Designing a minibinder against a halobacterial cyclase family protein

A proline, set between a glutamate and an arginine, is the landmark of the site studied here. It lies in a loop of the target, a cyclase family protein from Halobacteria.

Target sequence: MTLLDLTRRVETGMPTYPGDPPVTVESHADFDADGYRVSRLELGTHAGTHVDAPAHTEPDGATLDDFPVEDLRFTARAIDCRDAGARGRIGPDAIPEHLEPRVDFLVFRTGWDDEWGTERMTDHPALAPETARACADRGLSVGIDALSPDPTGGDDVPAHHAILGAGLLVVENLRGLDALPTDRTFDLYVMPLRVDADGAPARVVADAETGLIRRRDER

The binder is a helical minibinder of 64 residues, starting as: MKFTERQYARFEYMLEYTREELGLDPDEEEEFLQLIEEAKNAFEAFRALRALIRRVERRARRRR

Computed backbone of the complex, before any changes:
């Protein structure tokens, strides 16, 4: 069993979505003065690798408190979208037609985790609105290795509305997706802080050796 | 009608796939249909059907 950690490090001054609260990790107590260590974290609910609950963009949407822990474990497939390029469109053809029925999460690998903290970070590819609607129509939550499944800096968030409006989840700022298989399912664990809120930072972990339904040989 | 034609087609695909790839005994097949009828919306239907499919997968892996 090998667990793949898809989670960004939390650190002072890390990149955030434009306009979001800054992140700080500061000493509160130290050995010299106090005999032990305590740190204070200050961050927004959408800092780093995090999960969006419906309440993020939907006025009557559920918060994270409405999702029992069993709803935060997924059977996932990864989609290689690196050919989309800067500000590229991920169309509905990216979704496999014959997706295994137990799959409830799609991870979109754009390669933009390599742009973390660079000038190009906001130039990530995004889901076309019809792609997001297709995910919602199939009951699929989504994850992406970029700031957002929607274009950053736009006036509207149609992918958020489609997915979160259907009561599903969005996971953003994943990293390390190159280690995920693209030809089979894997287990995905999205473990956020337990908070009654619109989203929270989450430890996101994949187990690529379990959760498979293998097709039978034709003969 | 509680679900769209697309959603019903998706549920039918899920049933057929599970039957062909894993096998369903009669009570599992009946449960599949009951979950669709009882669900309040598509999200609840997908969640319930996926839980059943996971149970069927575990049964199939035991190798009887």
């Amino acid at each position: 069993m090998t667990l793949l950690d898809l989670t960004r490090r939390v650190e002072t001054g890390m990149p955030t979505y434009p306009g979001d609260p800054p992140v700080t990790v500061e000493s509160h107590a130290d050995f010299d003065a106090d005999g032990y260590r305590v740190s204070r974290l200050e961050l927004g609910t959408h800092a780093g690798t995090h999960v969006d609950a419906p309440a993020h963009t939907e006025p009557d949407g559920a918060t994270l408190d409405d999702f029992p822990v069993e709803d935060l474990r997924f059977t996932a497939r990864a989609i290689d979208c690196r050919d989309a390029g800067a500000r590229g469109r991920i169309g509905p053809d990216a979704i496999p037609e014959h997706l295994e029925p137990r799959v409830d999460f799609l991870v979109f690998r754009t390669g933009w985790d390599d742009e973390w903290g660079t000038e190009r970070m906001t130039d990530h590819p995004a889901l076309a609105p019809e792609t997001a609607r297709a995910c919602a129509d199939r009951g699929l939550s989504v994850g992406i290795d970029a700031l957002s499944p929607d274009p950053t800096g736009g006036d509207d968030v149609p992918a958020h509305h489609a997915i979160l409006g259907a009561g599903l989840l969005v996971v953003e700022n994943l990293r390390g997706l190159d280690a995920l298989p693209t030809d089979r399912t894997f287990d995905l664990y999205v473990m956020p802080l337990r908070v009654d809120a619109d989203g929270a930072p989450a430890r996101v972990v994949a187990d690529a050796e379990t959760g498979l339904i293998r097709r039978r040989d034709e003969r | 009608m509680k679900f769209t034609e697309r959603q019903y087609a998706r549920f039918e695909y899920m049933l057929e796939y599970t039957r062909e790839e894993l096998g369903l005994d009669p009570d599992e097949e009946e449960e599949f249909l009951q979950l669709i009828e009882e669900a309040k919306n598509a999200f609840e239907a997908f969640r319930a059907l996926r839980a059943l499919i996971r149970r069927v997968e575990r049964r199939a892996r035991r190798r009887r």

All structures and mutation effects are inferred from computational predictions, not measured. Each round mutates the baseline, the best design so far, and is judged against it. Mutations are always in the binder.

1. R6K in helix 1 comes with R50N in helix 3. Predicted verdict: an impaired binder. Neither this variant nor the starting design can be placed reliably on the target, so contacts cannot explain the drop.

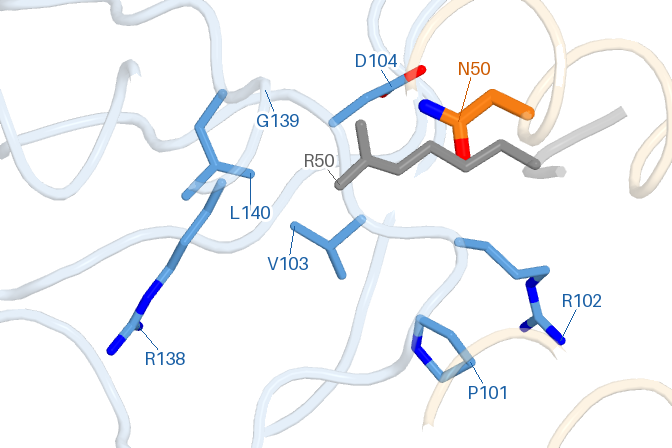
R50N is shown with the old side chain gray, the new one orange, and target residues including P101, R102 and R138 blue. Throughout, dashed lines are the polar contacts of just the one model drawn; the text follows the consensus of the predictions, so the two can differ.

2. F46N, in helix 3, is predicted to be unfavorable against the target. An aromatic ring gives way to a small polar amide, but with the binding mode still uncertain, no particular contact can be blamed.

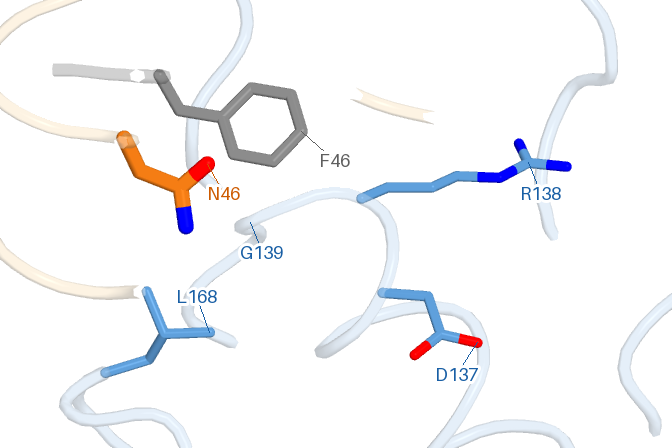
F46N is shown with target D137, R138, G139 and L168.

3. Consider R47Y with R54F. Predicted call: reduced binding. Two helix 3 arginines become aromatic, trading positive charge for ring surface, and again there is no dependable complex to interpret.

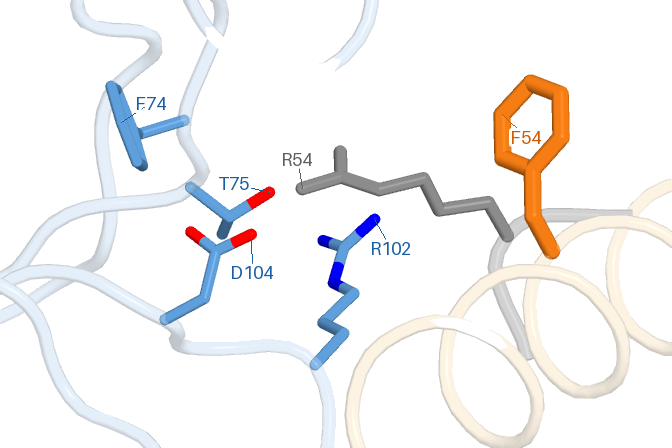
R54F is shown with target F74, T75, R102 and D104.

4. For M14L with E21Y, the predicted verdict is an impaired binder. Helix 1 gains a branched side chain and loses a negative charge. Its placement remains unresolved, and the starting design is still the baseline.

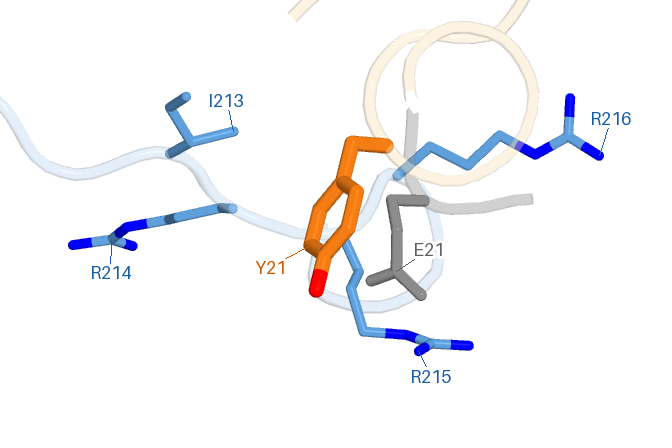
E21Y is shown with target residues I213 to R216.

5. R10Y, in helix 1, is predicted to be strongly favorable. The binder now takes a defined position, with Y10 resting against R138 on a target helix. A plausible reason is that the old arginine would repel R138, whereas tyrosine offers it a flat, uncharged face. R10Y enters the baseline.

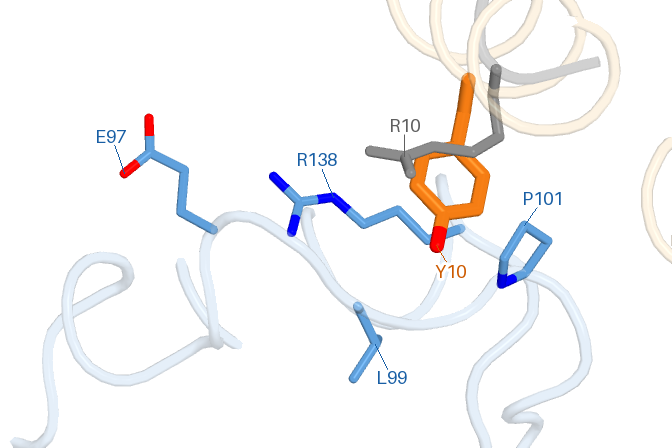
R10Y is shown with target E97, L99, P101 and R138.

6. Take Y17W with R50Q. Predicted call: greatly reduced binding. In the baseline, Y17 of helix 1 lies against target E100 and P101. Binder R50 hydrogen bonds to the target backbone at P101, V103, R138 and G139, while leaning on R102 and D104. The variant loses its defined placement. Glutamine may be unable to bridge these segments as the long, donor-rich arginine does, though the bulkier tryptophan could also be responsible.

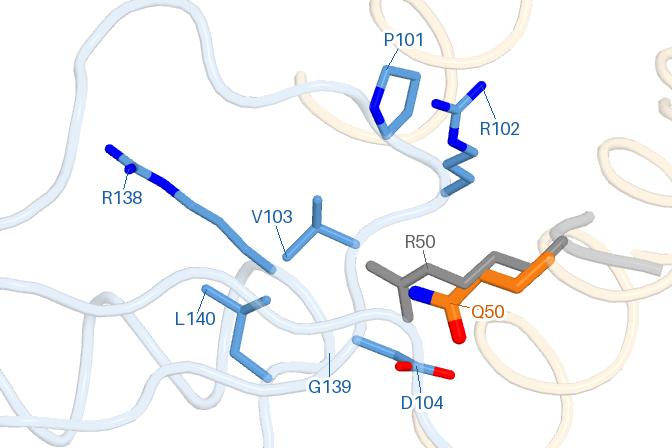
R50Q is shown with target P101 to D104 and R138 to L140.

7. For F46W with E57D, both in helix 3, the predicted verdict is an impaired binder. F46 covers target D137, R138 and G139; tryptophan keeps R138 and G139 but trades D137 for A136 and L168. Binder Q7 also loses D137. Meanwhile, the shorter D57 gives up the salt bridge to target R102 and only grazes R102 and L212. Either mutation could account for the cost.

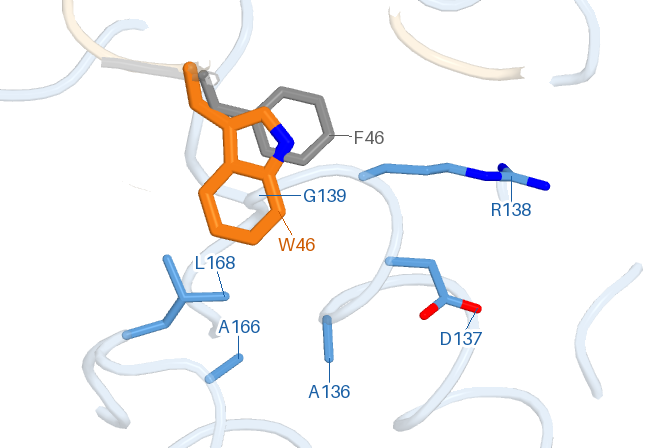
F46W is shown with target A136 to G139, A166 and L168.

8. Q7T with L22Y, both in helix 1, is predicted to be favorable. Q7 simply rests against target D137, whereas T7 hydrogen bonds to its backbone, and binder T4 gains a hydrogen bond to D137 too. Position 22 has no lasting target contact before or after. The contacts point to threonine, but its effect is not isolated. Both mutations are carried forward.

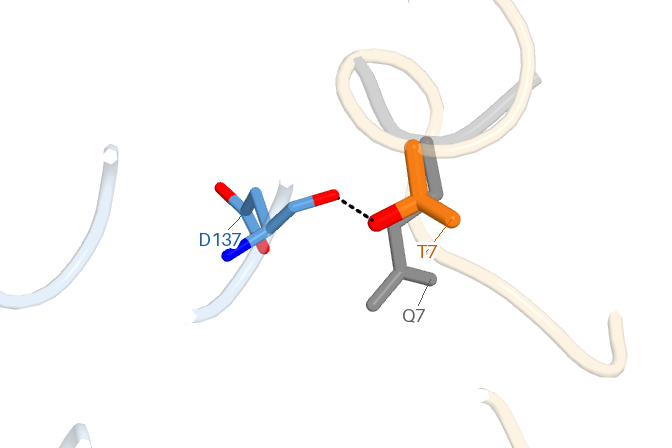
Q7T is shown with target D137.

9. Consider F46Y with R50D. Predicted call: sharply reduced binding, with no reliable complex. Aspartate cannot donate the hydrogen bonds that R50 makes to the target backbone, and it would bring negative charge near target D104. The hydroxyl added at position 46 may also disturb the fit over target D137 to G139.

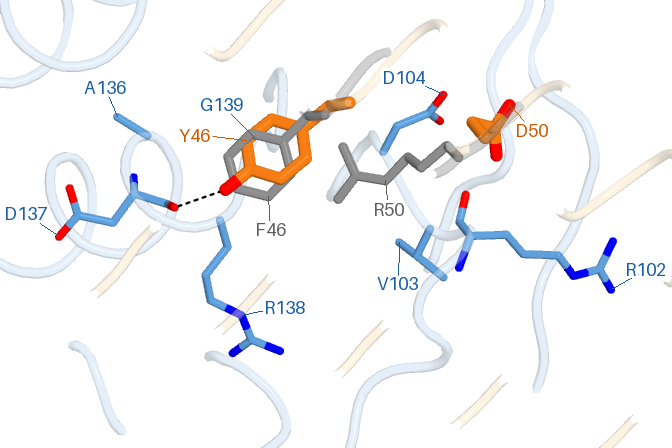
R50D and F46Y are shown with target R102 to D104 and A136 to G139.

10. For Y13Q alone, the predicted verdict is a severely impaired binder. From helix 1, Y13 sits against target loop residues H98 and L99 and hydrogen bonds to the L99 backbone. Glutamine holds no steady contact. Since it too can form hydrogen bonds, the reach and ring surface of tyrosine are probably what it lacks.

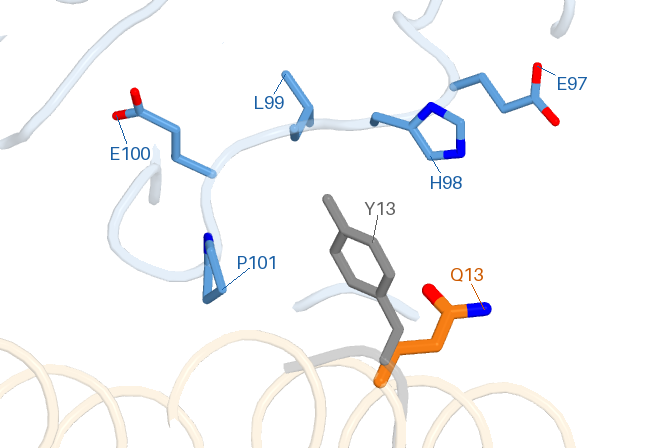
Y13Q is shown with target residues E97 to P101.

11. Y17R with F46Q is predicted to be strongly unfavorable. The rings that meet target E100 and P101 on one side, and D137 to G139 on the other, become flexible polar chains, and the binder no longer docks convincingly. Lost packing is a likely cause, though the two effects cannot be separated.

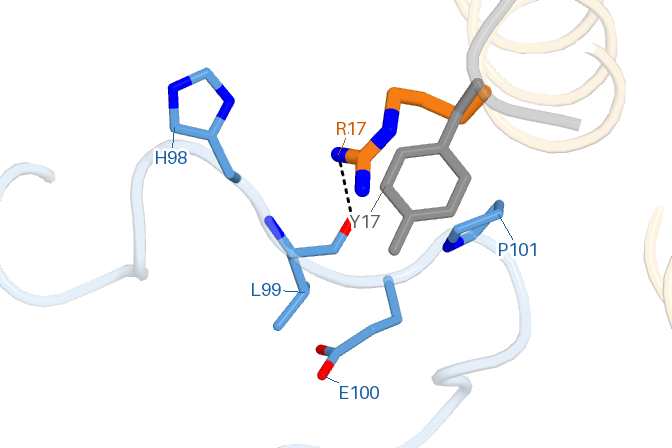
Y17R is shown with target residues H98 to P101.

12. Take F46W by itself. Predicted call: much reduced binding. Tryptophan retains target R138 and G139 but loses D137, and the hydrogen bond from binder T4 to D137 disappears. As in round 7, a separate contact with D137 suffers, suggesting that the larger ring shifts how the binder sits.

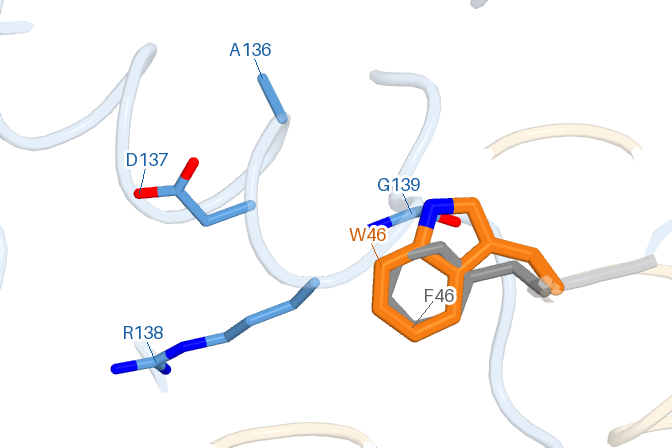
F46W is shown with target residues A136 to G139.

13. For T7R with Y13K, the predicted verdict is a severely impaired binder. Both original side chains hydrogen bond to target backbone, at D137 and L99 respectively, and the variant has no trustworthy placement. Given round 10, losing Y13 may be enough, so the cost of T7R is unknown.

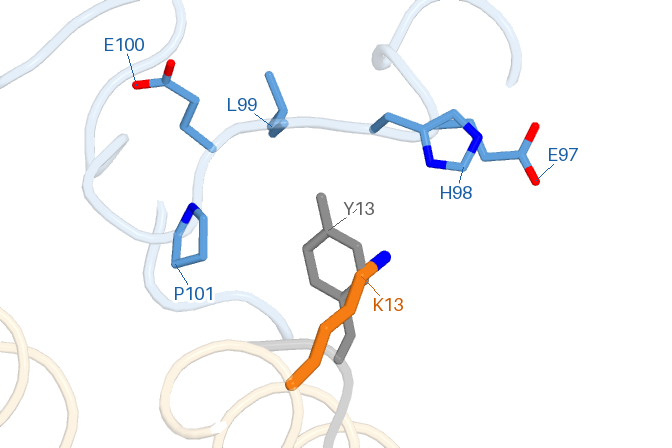
Y13K is shown with target residues E97 to P101.

14. Y10H with R50V is predicted to be strongly unfavorable, and the binding mode becomes uncertain. Histidine offers target R138 a smaller ring, while valine has no side-chain donors to replace the backbone bonds of R50. Either loss may matter.

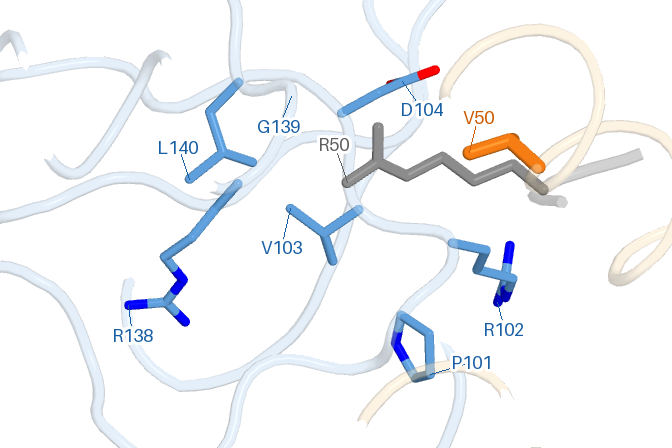
R50V is shown with target P101 to D104 and R138 to L140.

15. Consider R64K, at the tail of the binder. Predicted call: essentially unchanged binding. R64 has no stable partner, and lysine merely brushes target R219, as suits a conservative swap at the periphery. Binder F43 also loses touch with target F67 without evident cost. The baseline keeps R64.

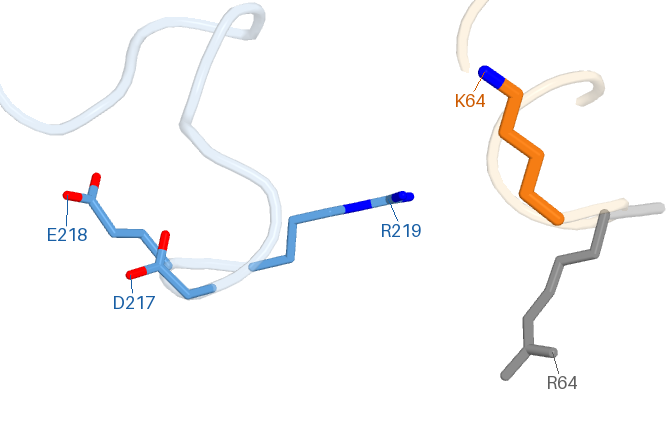
R64K is shown with target D217, E218 and R219.

16. For R6G with F43R, the predicted verdict is an improved binder. In helix 3, F43 lies against target F67 and L168; arginine keeps F67, lets go of L168 and adds a salt bridge to D71. In helix 1, glycine gives up most of the contact R6 has with target D137. The new charge pair is an appealing explanation, but neither mutation is tested alone. Both join the baseline.

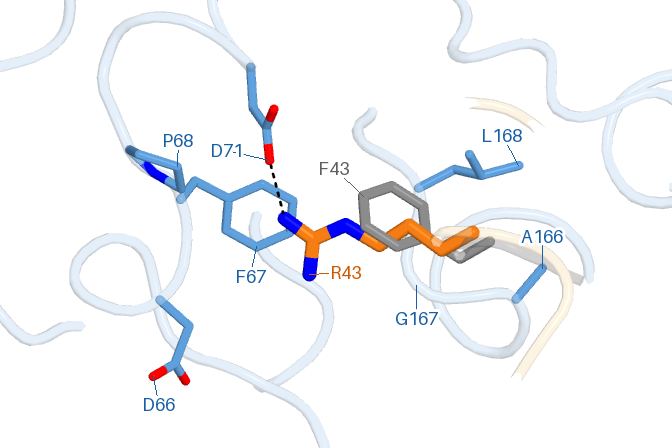
F43R is shown with target residues including F67, D71 and L168.

17. R47G with E57M is predicted to have no appreciable effect. Both helix 3 positions lose salt bridges, with target D71 and R102 respectively. Glycine makes no lasting contact, while methionine still lies along R102. Perhaps that packing suffices, and binder R43 already satisfies D71. Neither mutation is kept.

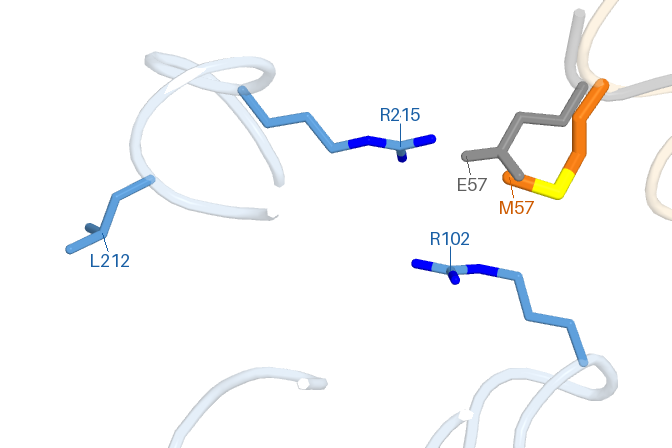
E57M is shown with target R102, L212 and R215.

The best design is the baseline from round 16, carrying R6G, Q7T, R10Y, L22Y and F43R. It has a confidently modelled interface and is predicted to bind far better than the start.

Final sequence: MKFTEGTYAYFEYMLEYTREEYGLDPDEEEEFLQLIEEAKNAREAFRALRALIRRVERRARRRR

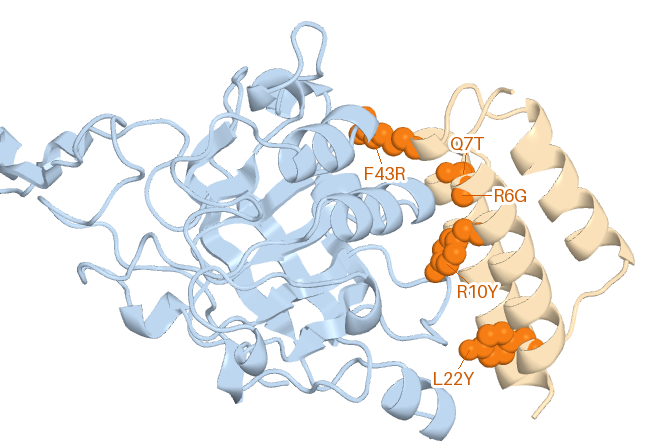
The final complex is shown with the target pale blue, the binder pale orange, and side chains that differ from the start as orange spheres.

The predictions favor a binder whose helices 1 and 3 together grip the target's H98 to D104 loop and its D137 to G139 segment. The clearest evidence, from single mutations, supports tyrosine at binder position 10 against target R138, tyrosine at 13 reaching the L99 backbone, and phenylalanine at 46 over D137 to G139. Paired mutations also support arginine at 50 to bridge the target backbone, tyrosine at 17 against P101, threonine at 7 to bond with D137, and arginine at 43 near D71.

The models disfavor replacing the rings at 13, 17 and 46 with flexible polar side chains, and even enlarging F46 to tryptophan is costly. Every variant lacking R50 also fares worse. By contrast, the tail accepts a conservative swap, and the salt bridges from positions 47 and 57 appear dispensable together when R43 is present.